# Substitutions in a nanobody designed against ArsC

The target is the bacterial arsenate reductase ArsC.

Target sequence: MKIAFICTGNSARSQIAEALAKKIAKDLNLNDIEIYSAGTKPTGYVNSMAIRILEENNIPYENLYSKSINEIPYDDCDIIITVCDSAAKECPIVKGKIVLNWALIDPFSYEQFYFIYQKLYENIYELLTKIKNKEVIK

Starting nanobody, numbered sequentially rather than by an antibody scheme: QVQLVESGGGLVQAGGSLRLSCAASRSDLRPVGTGWYRQAPGKQRELVADINKKGRTYYADSVKGRFTIARDNAKNTAYLQMNSLKPEDTAVYYCNAVGLRKRLTQLWGQGTQVTVSS

Co-folded model of the target and the binder:
Amino acid sequence: MKIAFICTGNSARSQIAEALAKKIAKDLNLNDIEIYSAGTKPTGYVNSMAIRILEENNIPYENLYSKSINEIPYDDCDIIITVCDSAAKECPIVKGKIVLNWALIDPFSYEQFYFIYQKLYENIYELLTKIKNKEVIK
Amino acid sequence: QVQLVESGGGLVQAGGSLRLSCAASRSDLRPVGTGWYRQAPGKQRELVADINKKGRTYYADSVKGRFTIARDNAKNTAYLQMNSLKPEDTAVYYCNAVGLRKRLTQLWGQGTQVTVSS
């Protein structure tokens, strides 16, 4: 199973999502799940606040990098998750895929980054638990 | 060898100002972010401010409007201007750089004491 998190810049929200999903999948013993992230207009760097939030919560981040949708197996992904409103409008539509929109604010403060981290943790934990239990994703 | 050296700490009365400096040593680093953490006795370390390589700044709510972070790239130095200081700002302040080379994910300074008396 392949899951992709998409935002505009692939610098903050989708990078936090990728790192969290990899950590949670490992903690749940979901070893056959591939996790990707990408941007519709990638910035080319990971936001320093995203790195700081992941470090503070002991989430591995060393292999993260900003990338385009064209650099991931987007067409082969089973689940596409957009994490901002502009990505939801700009993402290529692929028939037969599960598409989720977890619209999150564009963070401008440390506290907003922490809020985004918490929301992504909750949503990803719920999603991966449903996948582990073979429940219906809607 | 790369080191971060803080300076500018000390004792100040409430309402006063201090300017902290963080100088990178002899190595050319291009961190994704440079920032300041603080730790009061018996409390967890908390992020105070961050400035990324594009110059965008982020602050903790507790210091927003009172503290300003800036970077002088020519001097490889970051500054934290702390105005309207309160006794609750008393802590050891640590400079930090993130997003370094693969073998060195971050660097910490040794810390500088800031004490705000009432």

All structures here are computed, and the effects on binding are predictions that no experiment has tested.

## Val32Gly + Asn52Leu

The nanobody's Val32, in CDR1, rests against target Ser48 and Ile51, while its Asn52, in CDR2, grazes target Tyr45 and Ser48. What happens when they become glycine and leucine?

Predicted affinity decreases sharply, and the starting design is kept. The variant has no reliable docking position, so its contacts cannot be read. Losing valine's nonpolar surface or asparagine's polar amide could each be responsible.

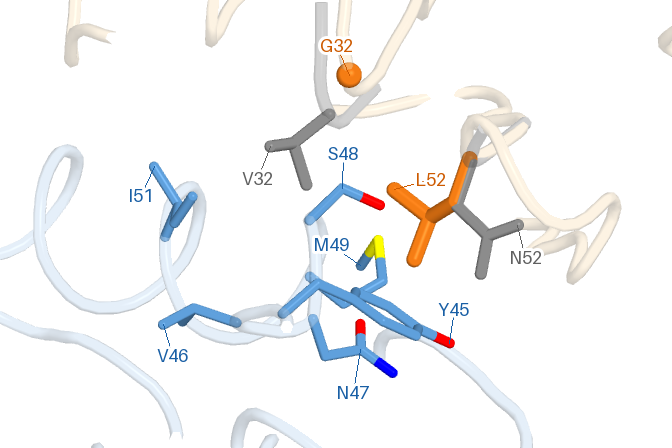
Val32Gly + Asn52Leu is overlaid on the earlier pose near target Tyr45, Ser48 and Ile51, with old side chains gray, new ones orange and target residues blue. Throughout, dashed lines are the polar contacts of just the one model drawn; some don't hold up in repeat predictions, and the text doesn't count them.

## Val98Ile

In CDR3, Val98 lies against Ile51 and Arg52 on a target helix. How does a side chain one carbon larger fare?

The modelled interface improves, and Val98Ile is carried forward. Ile98 keeps both contacts and also reaches target Ser48, while the binder's Arg103 gains contact with target Glu62. The extra carbon probably fills space along the helix while keeping the patch nonpolar.

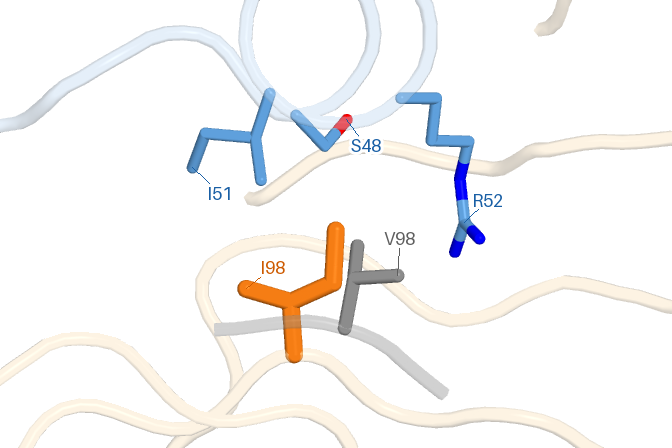
Val98Ile is shown beside target Ser48, Ile51 and Arg52.

## Ile51Leu + Lys54Asp

In the binder's CDR2, Ile51 has no consistent contact with ArsC, and Lys54 leans on target Tyr45. What follows from reshaping the first and reversing the charge of the second?

Predicted affinity increases, so both substitutions join Val98Ile in the best design so far. Asp54 still meets target Tyr45, and Leu51 just brushes target Ser48. Between them, the binder's Asn52 gains hydrogen bonds to that serine, including to its backbone. The benefit may come from a better-seated loop, though neither substitution can be credited alone.

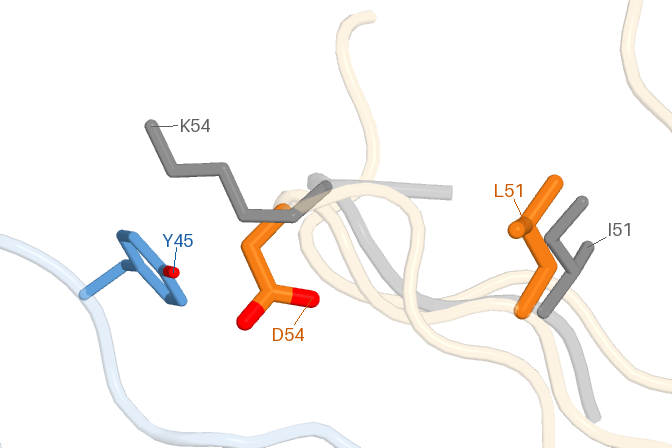
Ile51Leu + Lys54Asp appears with target Tyr45.

## Asp54Tyr + Tyr58Lys

The binder's Asp54 touches target Tyr45, and Tyr58, also in CDR2, nestles among target Met49, Phe108, Ser109 and Phe113. What is the effect of a ring at 54 and a positive charge at 58?

The calculation strongly disfavors this variant and finds no dependable bound arrangement. A charged lysine is plausibly a poor match for the largely hydrophobic patch around position 58, although the added bulk at 54 may contribute.

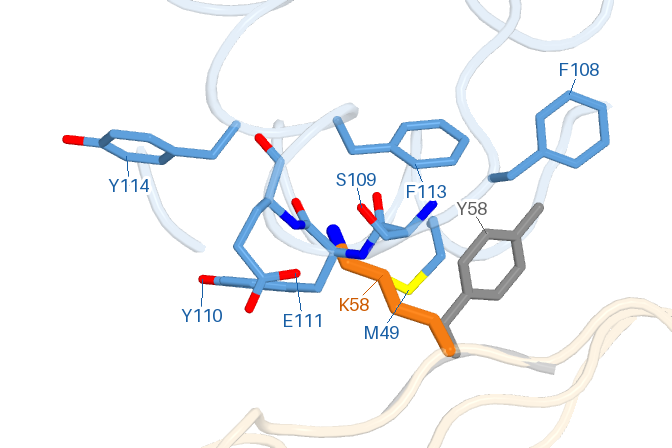
Tyr58Lys is superimposed on the earlier pose near target Met49, Phe108, Ser109 and Phe113.

## Tyr58Ser + Arg103Ser

The binder's Tyr58 covers that hydrophobic patch, while Arg103 in CDR3 contacts target Glu62 and hydrogen-bonds to target Asn63. What if both shrink to serine?

The modelled interface deteriorates. Ser58 touches target Met49 and hydrogen-bonds to the backbone of target Phe108, but no longer reaches Ser109 or Phe113. Ser103 keeps the Glu62 contact without the bond to Asn63. New contacts elsewhere, from binder Val32 to target Ser48 and binder Gln106 to target Tyr61, apparently cannot offset what the shorter side chains give up.

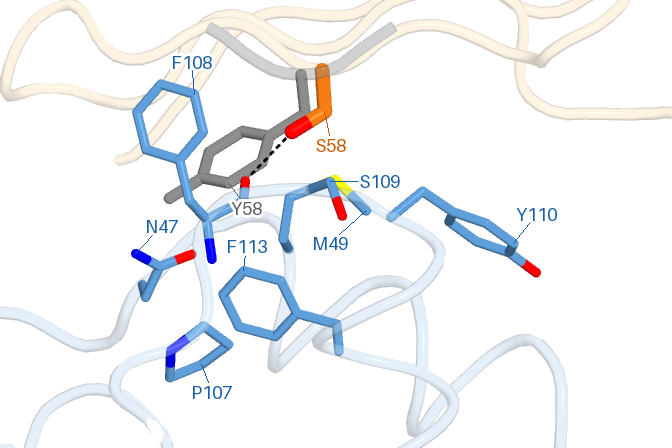
Tyr58Ser is drawn with target residues including Met49, Phe108 and Phe113.

## Asn96Gln + Arg103Phe

Within CDR3, Asn96 hydrogen-bonds to target Arg52, and Arg103 engages target Glu62 and Asn63. How do a longer amide and an aromatic ring compare?

Predicted affinity decreases. Gln96 preserves the bond to Arg52, while Phe103 lies against Glu62 and Asn63 without hydrogen bonding. The binder's Arg56 gains a bond to the backbone of target Pro107, and its Leu47 loses contact with target Tyr110. Phenylalanine may suit its polar neighbors less well than arginine does, but a cost from lengthening residue 96 cannot be excluded.

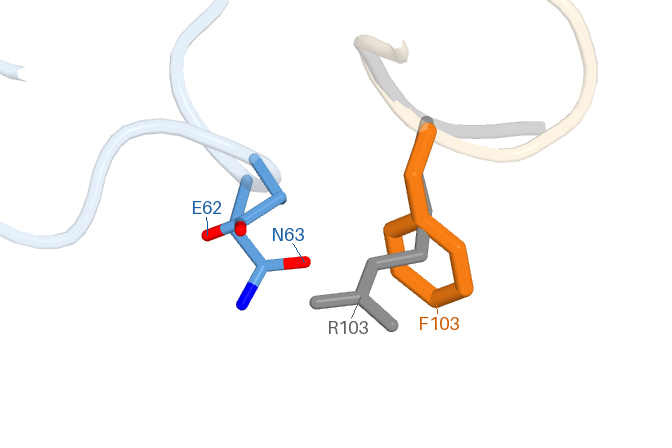
Arg103Phe is shown next to target Glu62 and Asn63.

## Ile98Glu

The binder's Ile98 sits against target Ser48, Ile51 and Arg52. What does a negative charge do in this setting?

It brings a large drop in predicted affinity, with no convincing placement of the nanobody. Although the nearby arginine offers an opposite charge, this position seems to need nonpolar packing, and stripping water from a carboxylate is costly.

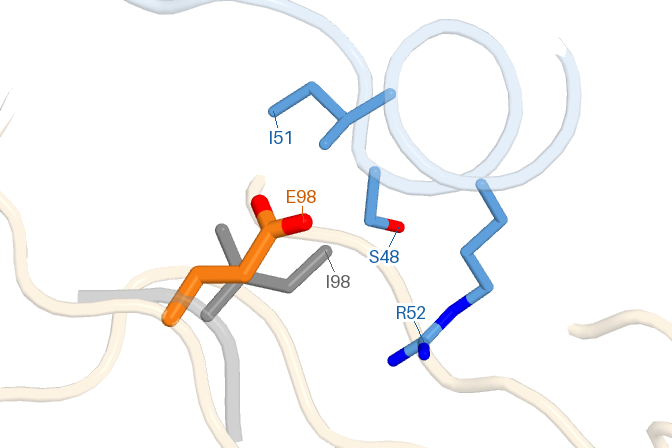
Ile98Glu is laid onto the earlier pose beside target Ser48, Ile51 and Arg52.

## Tyr58Leu

The ring of binder Tyr58 contacts target Met49, Phe108, Ser109 and Phe113. What changes with leucine, which is hydrophobic but not aromatic?

Predicted affinity is essentially unchanged, and tyrosine is retained. Leu58 contacts target Met49, Ser109, Tyr110 and Phe113, trading Phe108 for Tyr110. This suggests that hydrophobic bulk matters more than the ring or its hydroxyl. The binder's Leu47 loses its contact with target Tyr110 here too, so that contact appears dispensable.

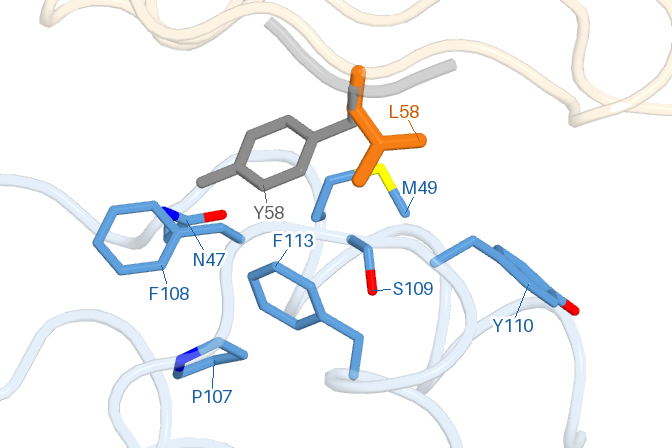
Tyr58Leu appears among target Met49, Phe108, Ser109, Tyr110 and Phe113.

## Asp50Gly + Leu104Ile

Asp50 in CDR2 forms a salt bridge with target Arg52, hydrogen-bonds to target Ser48 and touches target Met49. Leu104 in CDR3 fits against target Val46, Ile51, Tyr61 and Glu62, its backbone bonded to that of Glu62. What comes of removing one side chain and moving the branch point of the other?

The variant is heavily disfavored, and no trustworthy complex emerges from the calculation. Loss of the aspartate's polar interactions is a likely cause, though isoleucine might also fit poorly at 104.

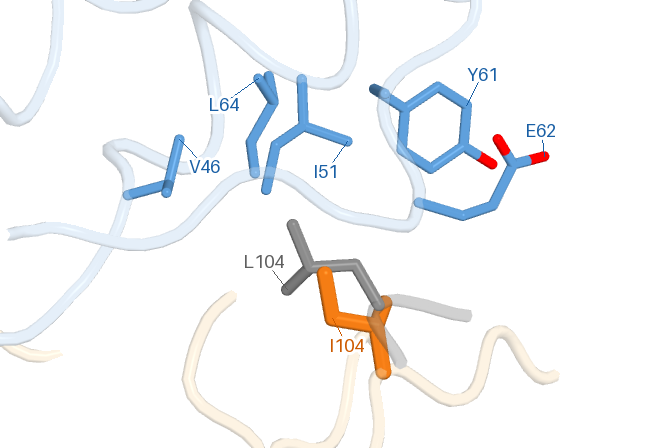
Leu104Ile is overlaid on the earlier pose with target Val46, Ile51, Tyr61, Glu62 and Leu64.

## Val32Ala + Asp50Gly

In the best design so far, Val32 only skims target Val46, Ser48 and Ile51, while Asp50 engages target Ser48, Met49 and Arg52. How does Asp50Gly fare with Leu104 intact and residue 32 trimmed instead?

Predicted affinity again falls steeply, leaving the binding position unresolved. The shared Asp50Gly substitution points toward the aspartate as an anchor, although neither variant isolates it.

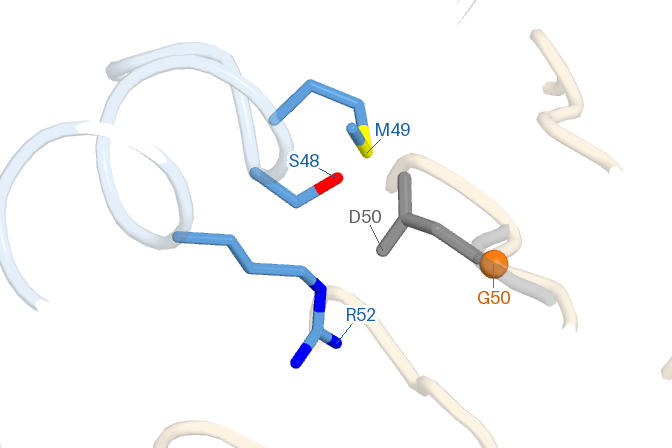
Asp50Gly is placed on the earlier pose near target Ser48, Met49 and Arg52.

## Arg56Pro

Arg56 in CDR2 forms a salt bridge with target Asp106. What does proline do here?

The modelled interface deteriorates markedly. Pro56 makes no lasting contact with ArsC, and the binder's Asn52 loses its hydrogen bonds to target Ser48. Besides removing the charge, proline restricts the backbone, which may explain why the disturbance spreads along the loop.

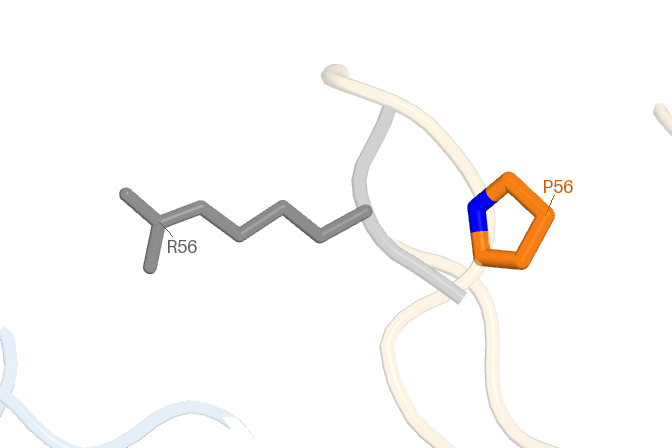
Arg56Pro is shown with the old binder laid onto the new pose and no target residue near enough to draw.

## Tyr58Gly

The binder's Tyr58 spans target Met49, Phe108, Ser109 and Phe113. What happens with no side chain at this position?

Predicted affinity decreases greatly. The nanobody shifts on the target, leaving Gly58 in only glancing contact with target Asn70. Filling the hydrophobic patch therefore seems to help set the binder's orientation.

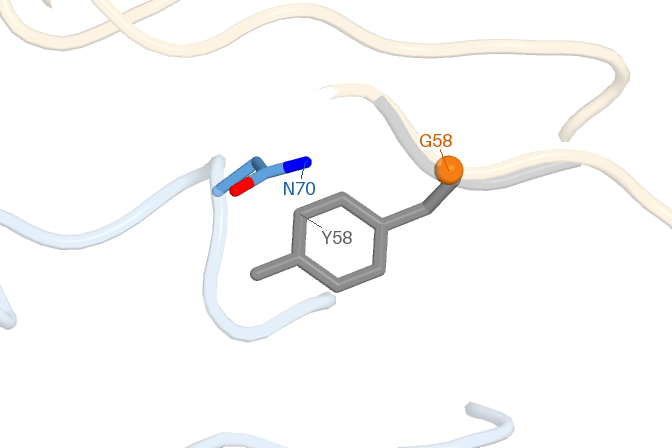
Tyr58Gly is drawn near target Asn70, with the old binder superimposed on the new pose.

## Ile98Gln

Binder Ile98 meets target Ser48, Ile51 and Arg52. How does glutamine, shaped like glutamate but uncharged, perform in its place?

It too is strongly disfavored by the calculation, with no well-defined complex. Negative charge alone thus cannot explain both results. Taken together, the variants at 98 suggest a need for a branched, nonpolar side chain.

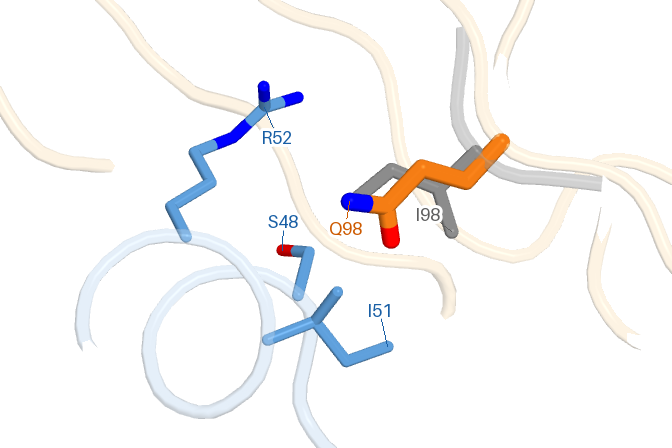
Ile98Gln is overlaid on the earlier pose beside target Ser48, Ile51 and Arg52.

## Gly33Ala + Arg56Lys

Gly33 in CDR1 lightly touches target Ser48 and Arg52, and binder Arg56 pairs with target Asp106. What results from adding a methyl group and exchanging one positive side chain for another?

The modelled interface deteriorates substantially. Ala33 makes the same faint contacts as glycine, but Lys56 finds no steady partner on the target. Arginine's reach and broad guanidinium group may be needed for the salt bridge. Alanine could also strain CDR1, though the contacts do not show this.

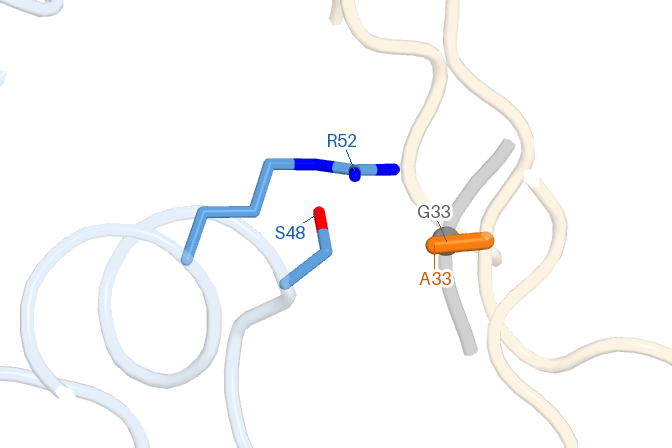
Gly33Ala appears with target Ser48 and Arg52.

## Gly35Gln + Tyr58Pro

Gly35 in CDR1 is just within reach of target Arg52, while binder Tyr58 rests on the patch around target Met49 and Phe108. How do glutamine and proline fare?

Predicted affinity drops far below that of the best design so far, and the nanobody cannot be placed with confidence. Proline probably covers the patch poorly and distorts the backbone, while glutamine may crowd a tight space. Their effects cannot be separated.

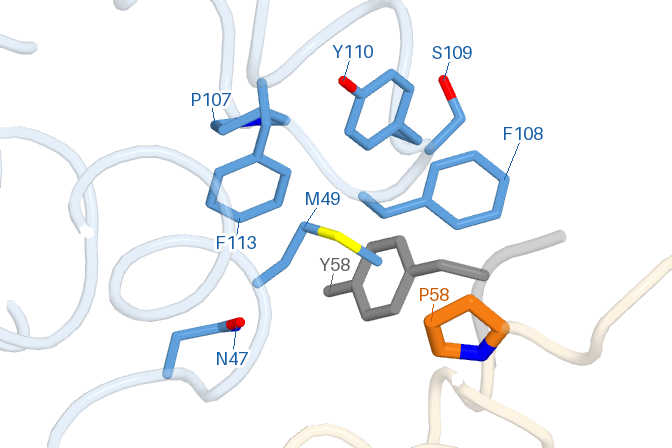
Tyr58Pro is laid onto the earlier pose near target Met49, Phe108, Ser109 and Phe113.

## Ile51Leu + Lys54Asp + Val98Ile

The best design overall carries these three substitutions. Its predicted affinity is much higher than that of the starting nanobody, and its interface is modelled with moderate confidence.

Final sequence: QVQLVESGGGLVQAGGSLRLSCAASRSDLRPVGTGWYRQAPGKQRELVADLNKDGRTYYADSVKGRFTIARDNAKNTAYLQMNSLKPEDTAVYYCNAIGLRKRLTQLWGQGTQVTVSS

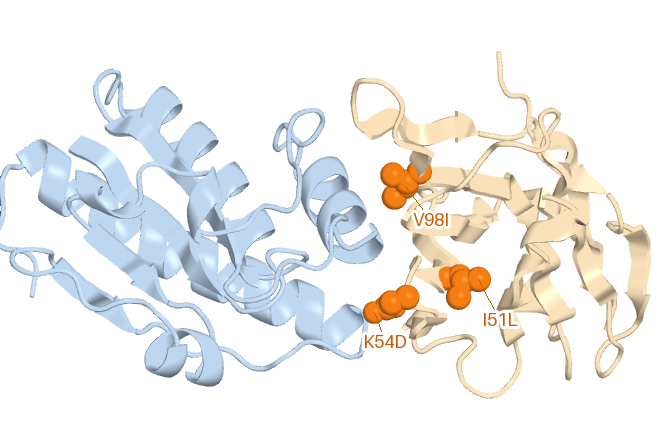
The whole final complex shows ArsC in pale blue and the nanobody in pale orange, with the side chains of Ile51Leu + Lys54Asp + Val98Ile as orange spheres.

## What ArsC wants from a binder

The predictions favor nonpolar side chains at binder positions 98 and 58. At 98, isoleucine is the best of those tried against target Ser48, Ile51 and Arg52. At 58, tyrosine or leucine covers the patch around target Met49 and Phe113. The binder's Leu104 adds packing near target Val46 and Tyr61, though its contribution is not isolated.

The favored design surrounds this packing with polar partners. Binder Asp50 forms a salt bridge with target Arg52, which also hydrogen-bonds to binder Tyr37 and Asn96. Binder Asn52 bonds to target Ser48, Arg56 pairs with target Asp106, and Arg103 bonds to target Asn63. Leu51 and Asp54 are favored together in CDR2, perhaps because they help position Asn52.

The calculations argue against long polar side chains at 98, glycine at 58 and proline at 56. With less certainty, because the evidence comes from paired substitutions, they also discourage removing Asp50, replacing Arg103, exchanging Arg56 for lysine, and putting serine, lysine or proline at 58.